# Shaping a minibinder for a bacteriocin immunity protein

We began with a helical minibinder of 67 residues, set against a bacteriocin immunity protein from Bacilli.

The target: MHLSIQNQLTLLHDLLDEQITYKKVSIDEYKQIKKLVQSIITNRDVEGELLNILPEIYYYGIKGENAQSYFAHITENEQKIKRWLRMINQVKLHQSG

The starting design: SPELDSIRRLIREYRRELADARRIVREAGGGASPEELARVEELVDNLEPTILFYERKEPRVAAALAQ

Here is the predicted structure of the unmutated complex.
């Protein structure tokens, strides 16, 4: 049984959305984001704009793991995260519909 | 609430998948290849934190809607 691309995108969205909502994260959640992006990137159904933002999200996870302040890392990247969330939602809507 | 309903549905689906994955491990009994077991164990390792994340999120969403 395989997690669907739809479920993977939903999880990625929700992980990021919670970070900007609560301004909190754990190191394990950064690792979870990195692992999830690697899984999504290898999916043959991934296309277009999603392929462009996934490396950015992966890099965000790497820097997050090494950040001295998680709060600062989130707030410095908040506009990027909001952009990524919009792009993920656009892809999810297209595949749903 | 559609958001809360979606979270609850995801939790149920993921718990079902986790139960299925754990059953495969239990029932392998030496019949499954090492590669099959490794894939299923990796799936379990991914499902457990995913379920935990949504189980923590559910009450937060419910509380926000009650306001």
């Amino acid at each position: 049984m395989h997690l669907s691309i739809q479920n993977q995108l939903t999880l990625l969205h929700d992980l990021l959305d919670e970070q900007i909502t609560y301004k909190k994260v754990s190191i394990d959640e950064y690792k979870q984001i990195k692992k999830l992006v690697q899984s999504i990137i290898t999916n043959r159904d991934v296309e277009g704009e999603l392929l462009n933002i996934l490396p950015e999200i992966y890099y965000y996870g790497i820097k997050g793991e090494n950040a001295q302040s998680y709060f600062a890392h989130i707030t410095e990247n908040e506009q990027k995260i909001k952009r990524w969330l919009r792009m993920i939602n656009q892809v999810k809507l297209h595949q749903s519909g | 609430s559609p958001e809360l309903d979606s979270i609850r549905r995801l939790i149920r689906e993921y718990r079902r998948e986790l139960a299925d994955a754990r059953r495969i491990v239990r029932e392998a009994g030496g019949g499954a290849s090492p590669e099959e077991l490794a894939r299923v164990e990796e799936l379990v390792d991914n499902l457990e934190p995913t379920i935990l994340f949504y189980e923590r999120k559910e009450p937060r969403v419910a509380a926000a809607l009650a306001q």

Every structure and outcome here came from computation, not experiment.

The binder's second helix laid Thr50, Phe53 and Tyr54 against a target helix bearing Leu11, Asp14 and Leu15. On one side, binder Lys57 and Arg60 paired with target Glu18; on the other, binder Asn46 hydrogen-bonded to target Lys35. From the first helix, Tyr14 and Glu17 reached the target's N-terminal loop.

Each step changed the binder's best design so far, which we'll call the template.

## 1. E13Q, Y14F and F53V

Together, E13Q, Y14F and F53V greatly weakened predicted binding, and no reliable pose emerged. The first two changes were conservative, near target Asn7 and Leu3. Phe53, however, had covered target Leu11, Asp14, Leu15 and Glu18. Valine probably fell short of that surface, though this step did not isolate it.

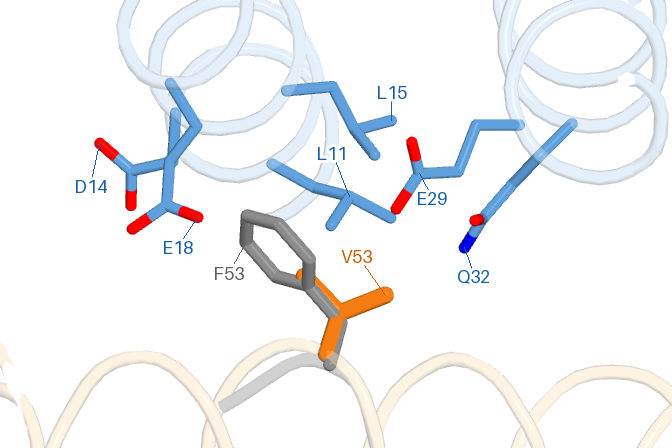
F53V overlaid on the earlier pose near target Leu11, Leu15 and Glu18, with the old side chain gray, the new one orange and target residues blue. In every panel, a dashed line is a polar contact in that particular model; the description keeps to bonds found in a majority of the models.

## 2. E13S and L47Y

The variant with E13S and L47Y was expected to bind about as well as the template. Ser13 gave up a faint contact with target Asn7, while Tyr47 rested against target Leu3, which leucine had only grazed. We kept neither.

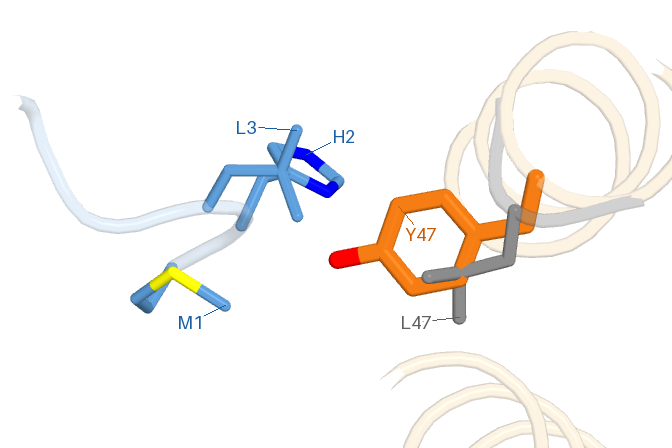
L47Y beside target Met1, His2 and Leu3.

## 3. Y54I

Y54I left a far weaker predicted binder, with no dependable placement. Tyr54 had leaned on target Leu11 and Asp14 and hydrogen-bonded to the latter. Isoleucine has neither ring nor hydroxyl, so either loss could have been responsible.

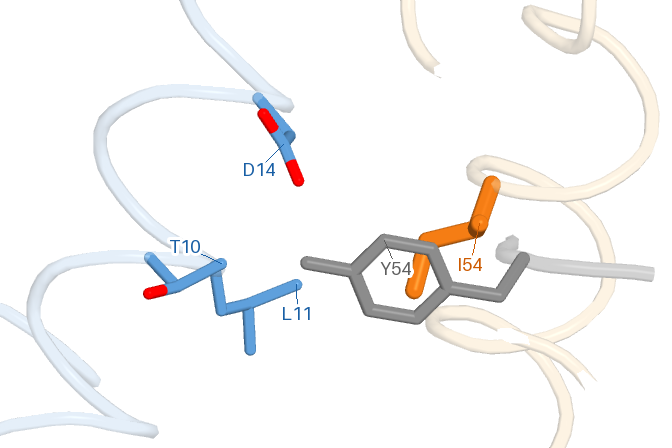
Y54I overlaid on the earlier pose near target Thr10, Leu11 and Asp14.

## 4. L43F

With L43F, predicted binding improved. On the second helix, leucine had just brushed target Met1, whereas phenylalanine lay against Met1, His2 and Leu3. The broader side chain apparently gave the loop a surface to settle on. This became the template.

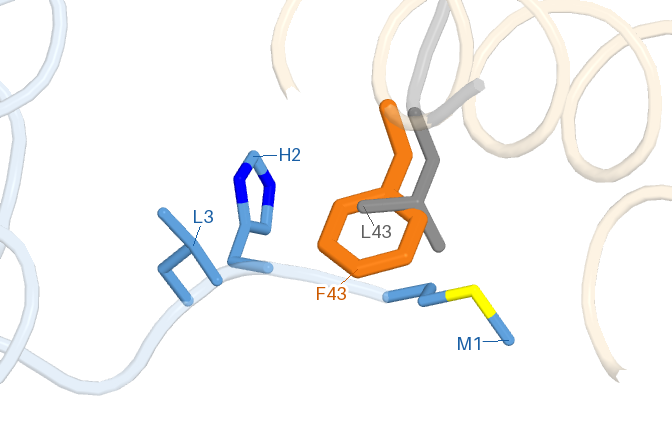
L43F beside target Met1, His2 and Leu3.

## 5. T50N and Y54R

Once T50N and Y54R were made, the modelled grip was much looser, and the pose became uncertain. Both original residues had touched target Leu11. Arginine might in principle pair with target Asp14, but more polar neighbours plausibly suited the leucine poorly.

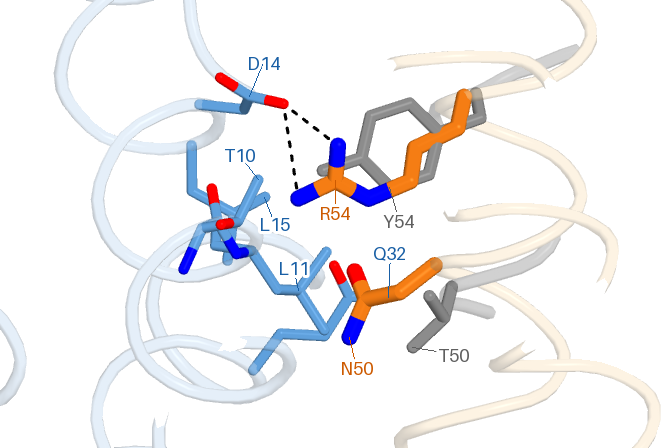
T50N and Y54R near target Leu11, Asp14 and Gln32.

## 6. E13Q, Y14F and R39E

The binder bearing E13Q, Y14F and R39E was predicted to engage more tightly than the template, and we carried all three forward. Gln13 grazed target Asn7, and Phe14 kept tyrosine's contacts with Leu3 and Asn7. Where Arg39 had skimmed target His2, Glu39 hydrogen-bonded to the backbone of Met1. That bond may have helped, although the credit could not be divided. Seeing E13Q and Y14F tolerated also pointed to F53V as the trouble in step 1.

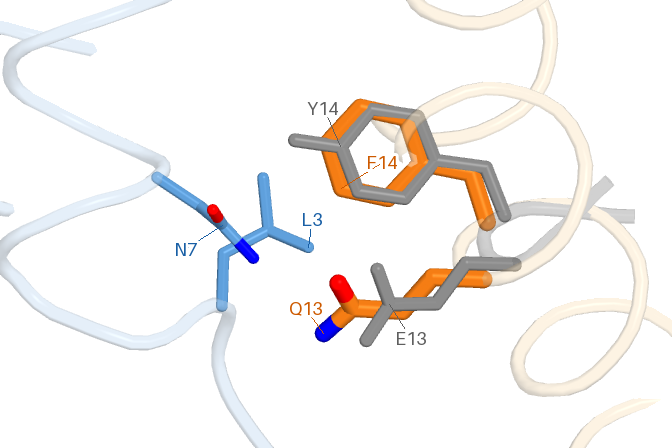
Y14F and E13Q beside target Leu3 and Asn7.

## 7. Q13E

Q13E left predicted binding essentially unchanged. The restored glutamate turned a glancing contact with target Asn7 into a hydrogen bond, but a bond at the rim may do little more than replace one to water. Gln13 stayed.

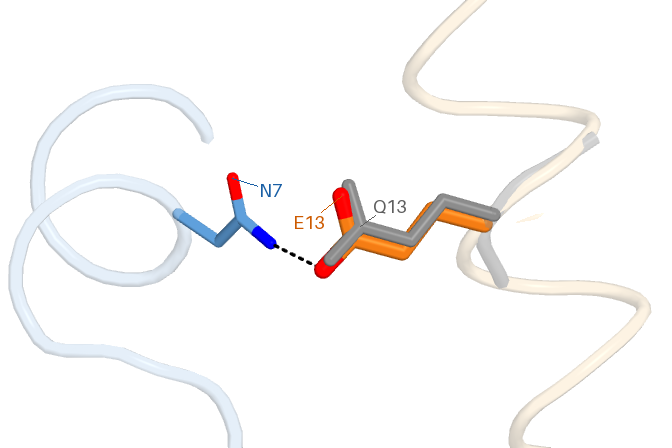
Q13E beside target Asn7.

## 8. F14M

The F14M variant was expected to bind far less tightly than the template, and it found no convincing pose. Tyrosine and phenylalanine had both sat against target Leu3 and Asn7. Methionine is hydrophobic too, but flexible, which suggested that this first-helix position needed a rigid ring.

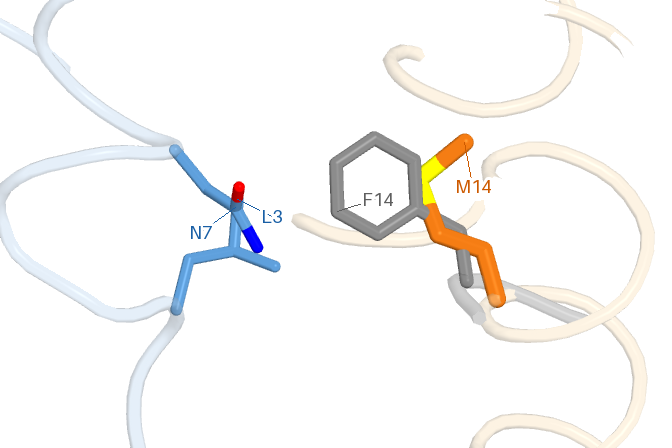
F14M near target Leu3 and Asn7.

## 9. E39Y and N46D

E39Y with N46D gave a stronger predicted binder and a new template. Tyr39 traded the backbone bond to target Met1 for contact with His2. Asn46 had by now only a marginal contact with target Lys35; Asp46 formed a salt bridge to it, touched Met1 and hydrogen-bonded to the backbone of His2.

Binder Glu42 also gained a hydrogen bond and packing with His2, while Phe43 lost target Met1 and Thr50 lost a bond to target Gln32. Aspartate seemed well suited to linking loop and lysine, but neither change was tested alone.

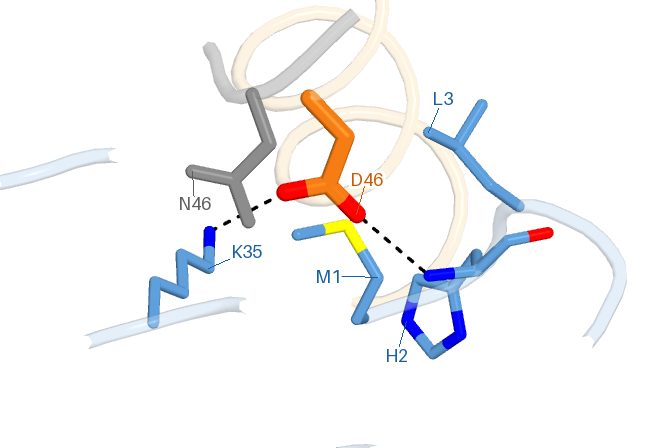
N46D beside target Met1, His2, Leu3 and Lys35.

## 10. I7V, Y39E and E42D

Under I7V, Y39E and E42D, predicted binding was largely unaffected, so the template stood. Position 7 stayed clear of the target. Glu39 regained the backbone of target Met1, and Asp42 left His2 for a salt bridge with Lys35. Binder Ile24, Val40 and Phe43 gathered around Met1, while Asp46 lost its hold on the loop. Gains and losses seemingly cancelled.

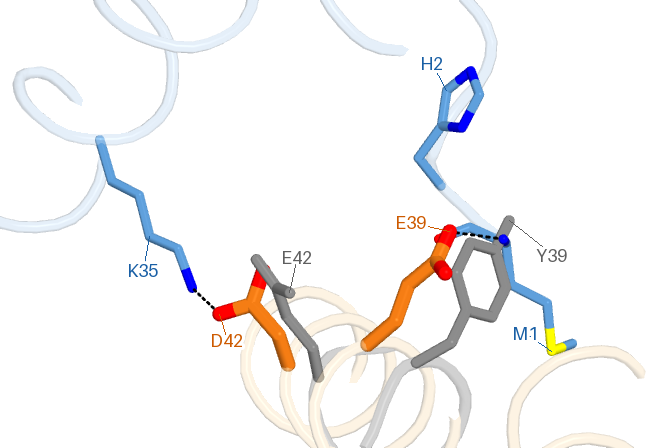
E42D and Y39E beside target Met1, His2 and Lys35.

## 11. L47I, F53W and K57R

Once L47I, F53W and K57R were in place, the computed grip loosened sharply. Yet Ile47 settled against target Leu3, Trp53 kept phenylalanine's partners and added a hydrogen bond to Glu29, and Arg57 kept the Glu18 salt bridge while reaching Asp14. The contacts did not explain the drop, and we dropped all three changes.

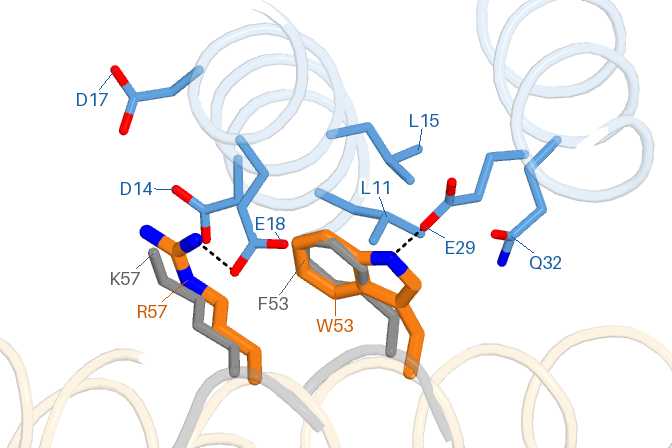
F53W and K57R near target Leu11, Asp14, Glu18 and Glu29.

## 12. E42D

The binder bearing E42D alone was predicted to engage less tightly than the template. Asp42 kept glutamate's hydrogen bond and packing with target His2 and added a salt bridge to Lys35, so the contacts offered no clear reason. The accompanying changes in step 10 may have offset this cost.

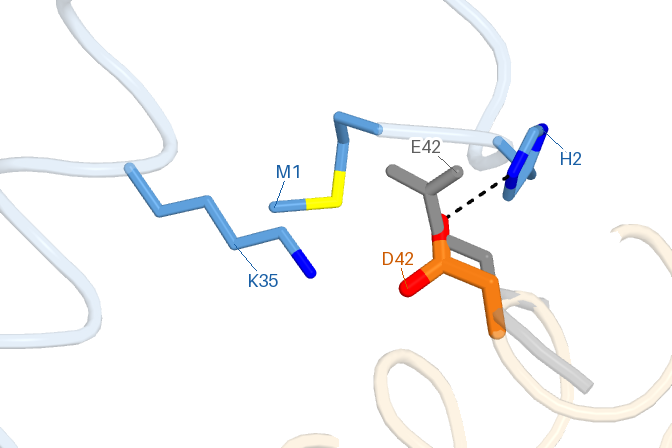
E42D beside target Met1, His2 and Lys35.

## 13. D20E

D20E left predicted binding about where it was. Neither acid made lasting contact with the target from this first-helix position, and the charge was preserved. We kept Asp20.

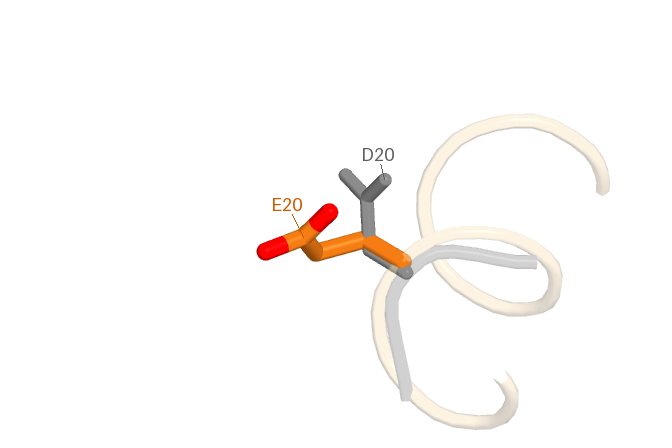
D20E, with no target residue close enough to draw.

## 14. E42H, F43N and P49H

The variant with E42H, F43N and P49H was expected to bind much less tightly than the template. His42 abandoned target His2 and only brushed Lys35. Asn43 still touched His2, without the ring, and binder Asp46 lost its bond to that residue's backbone. His49 added target Asp28 to proline's contact with Gln32. A weaker hold on the loop was the likeliest explanation.

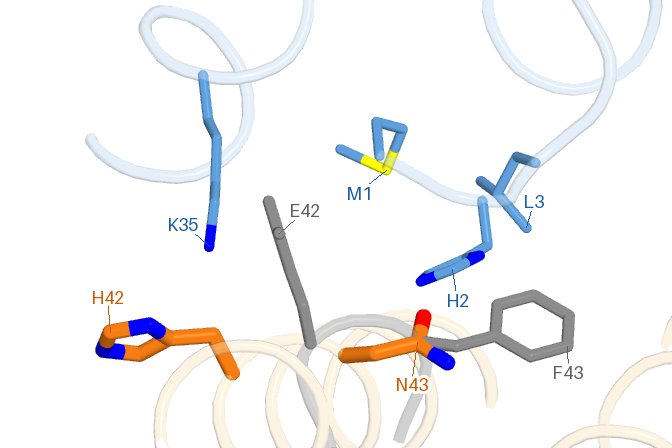
E42H and F43N beside target Met1, His2 and Lys35.

## 15. Q13M, Y39W and D46A

Q13M, Y39W and D46A left a much weaker predicted binder with no trustworthy pose. Gln13 had been peripheral, and Tyr39 had rested on target His2. Alanine could replace neither Asp46's backbone bond nor its salt bridge to target Lys35, making it the chief suspect, though bulky tryptophan may have contributed.

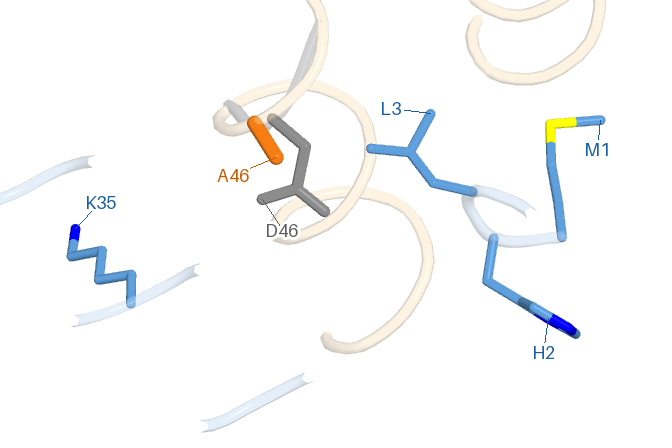
D46A near target Met1, His2 and Lys35.

## 16. Y39A and K57E

With Y39A and K57E, predicted binding suffered badly, and the binder could not be placed with confidence. Ala39 removed the ring that had met target His2. Glu57 put a negative charge where lysine had paired with target Glu18, so repulsion was plausible, though the two effects were not separated.

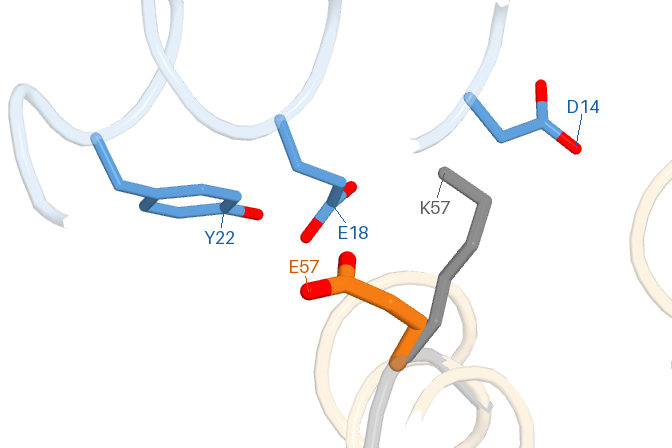
K57E overlaid on the earlier pose near target Asp14, Glu18 and Tyr22.

## What this target wants

The best design came from step 9, carrying E13Q, Y14F, R39Y, L43F and N46D. It was predicted to bind far better than the start, with a confidently modelled interface.

Its sequence: SPELDSIRRLIRQFRRELADARRIVREAGGGASPEELAYVEEFVDDLEPTILFYERKEPRVAAALAQ

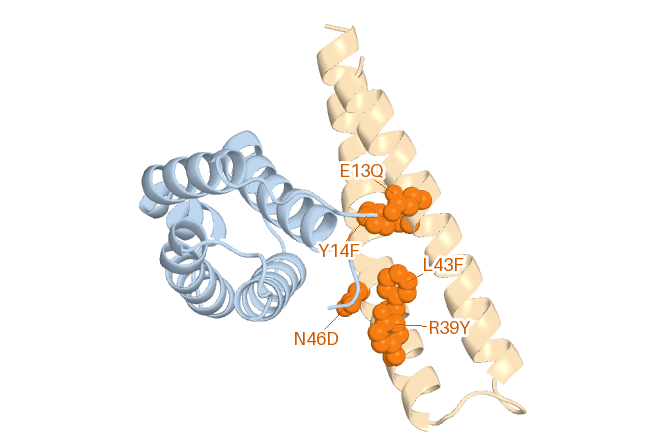
The final complex, with the target pale blue, the binder pale orange and side chains that differ from the start as orange spheres.

Along the target helix, the predictions favored binder Phe53 over Leu11 and Leu15, Thr50 beside Leu11, and Tyr54 bonded to Asp14. They favored keeping positive charge at binder positions 57 and 60, opposite target Glu18, although 60 was never varied.

Around the target's N-terminus, they favored aromatic rings at binder positions 14 and 43, Glu42 against His2, and Asp46 linking the loop to Lys35. Position 39 accepted tyrosine or glutamate, depending on its neighbours.

The things to avoid, by these predictions, were giving up the rings at 14, 53 or 54, removing the acid at 46, shortening Glu42 on its own and facing target Glu18 with another acid, though several of these were seen only in combination. Extra contacts alone did not guarantee a better prediction.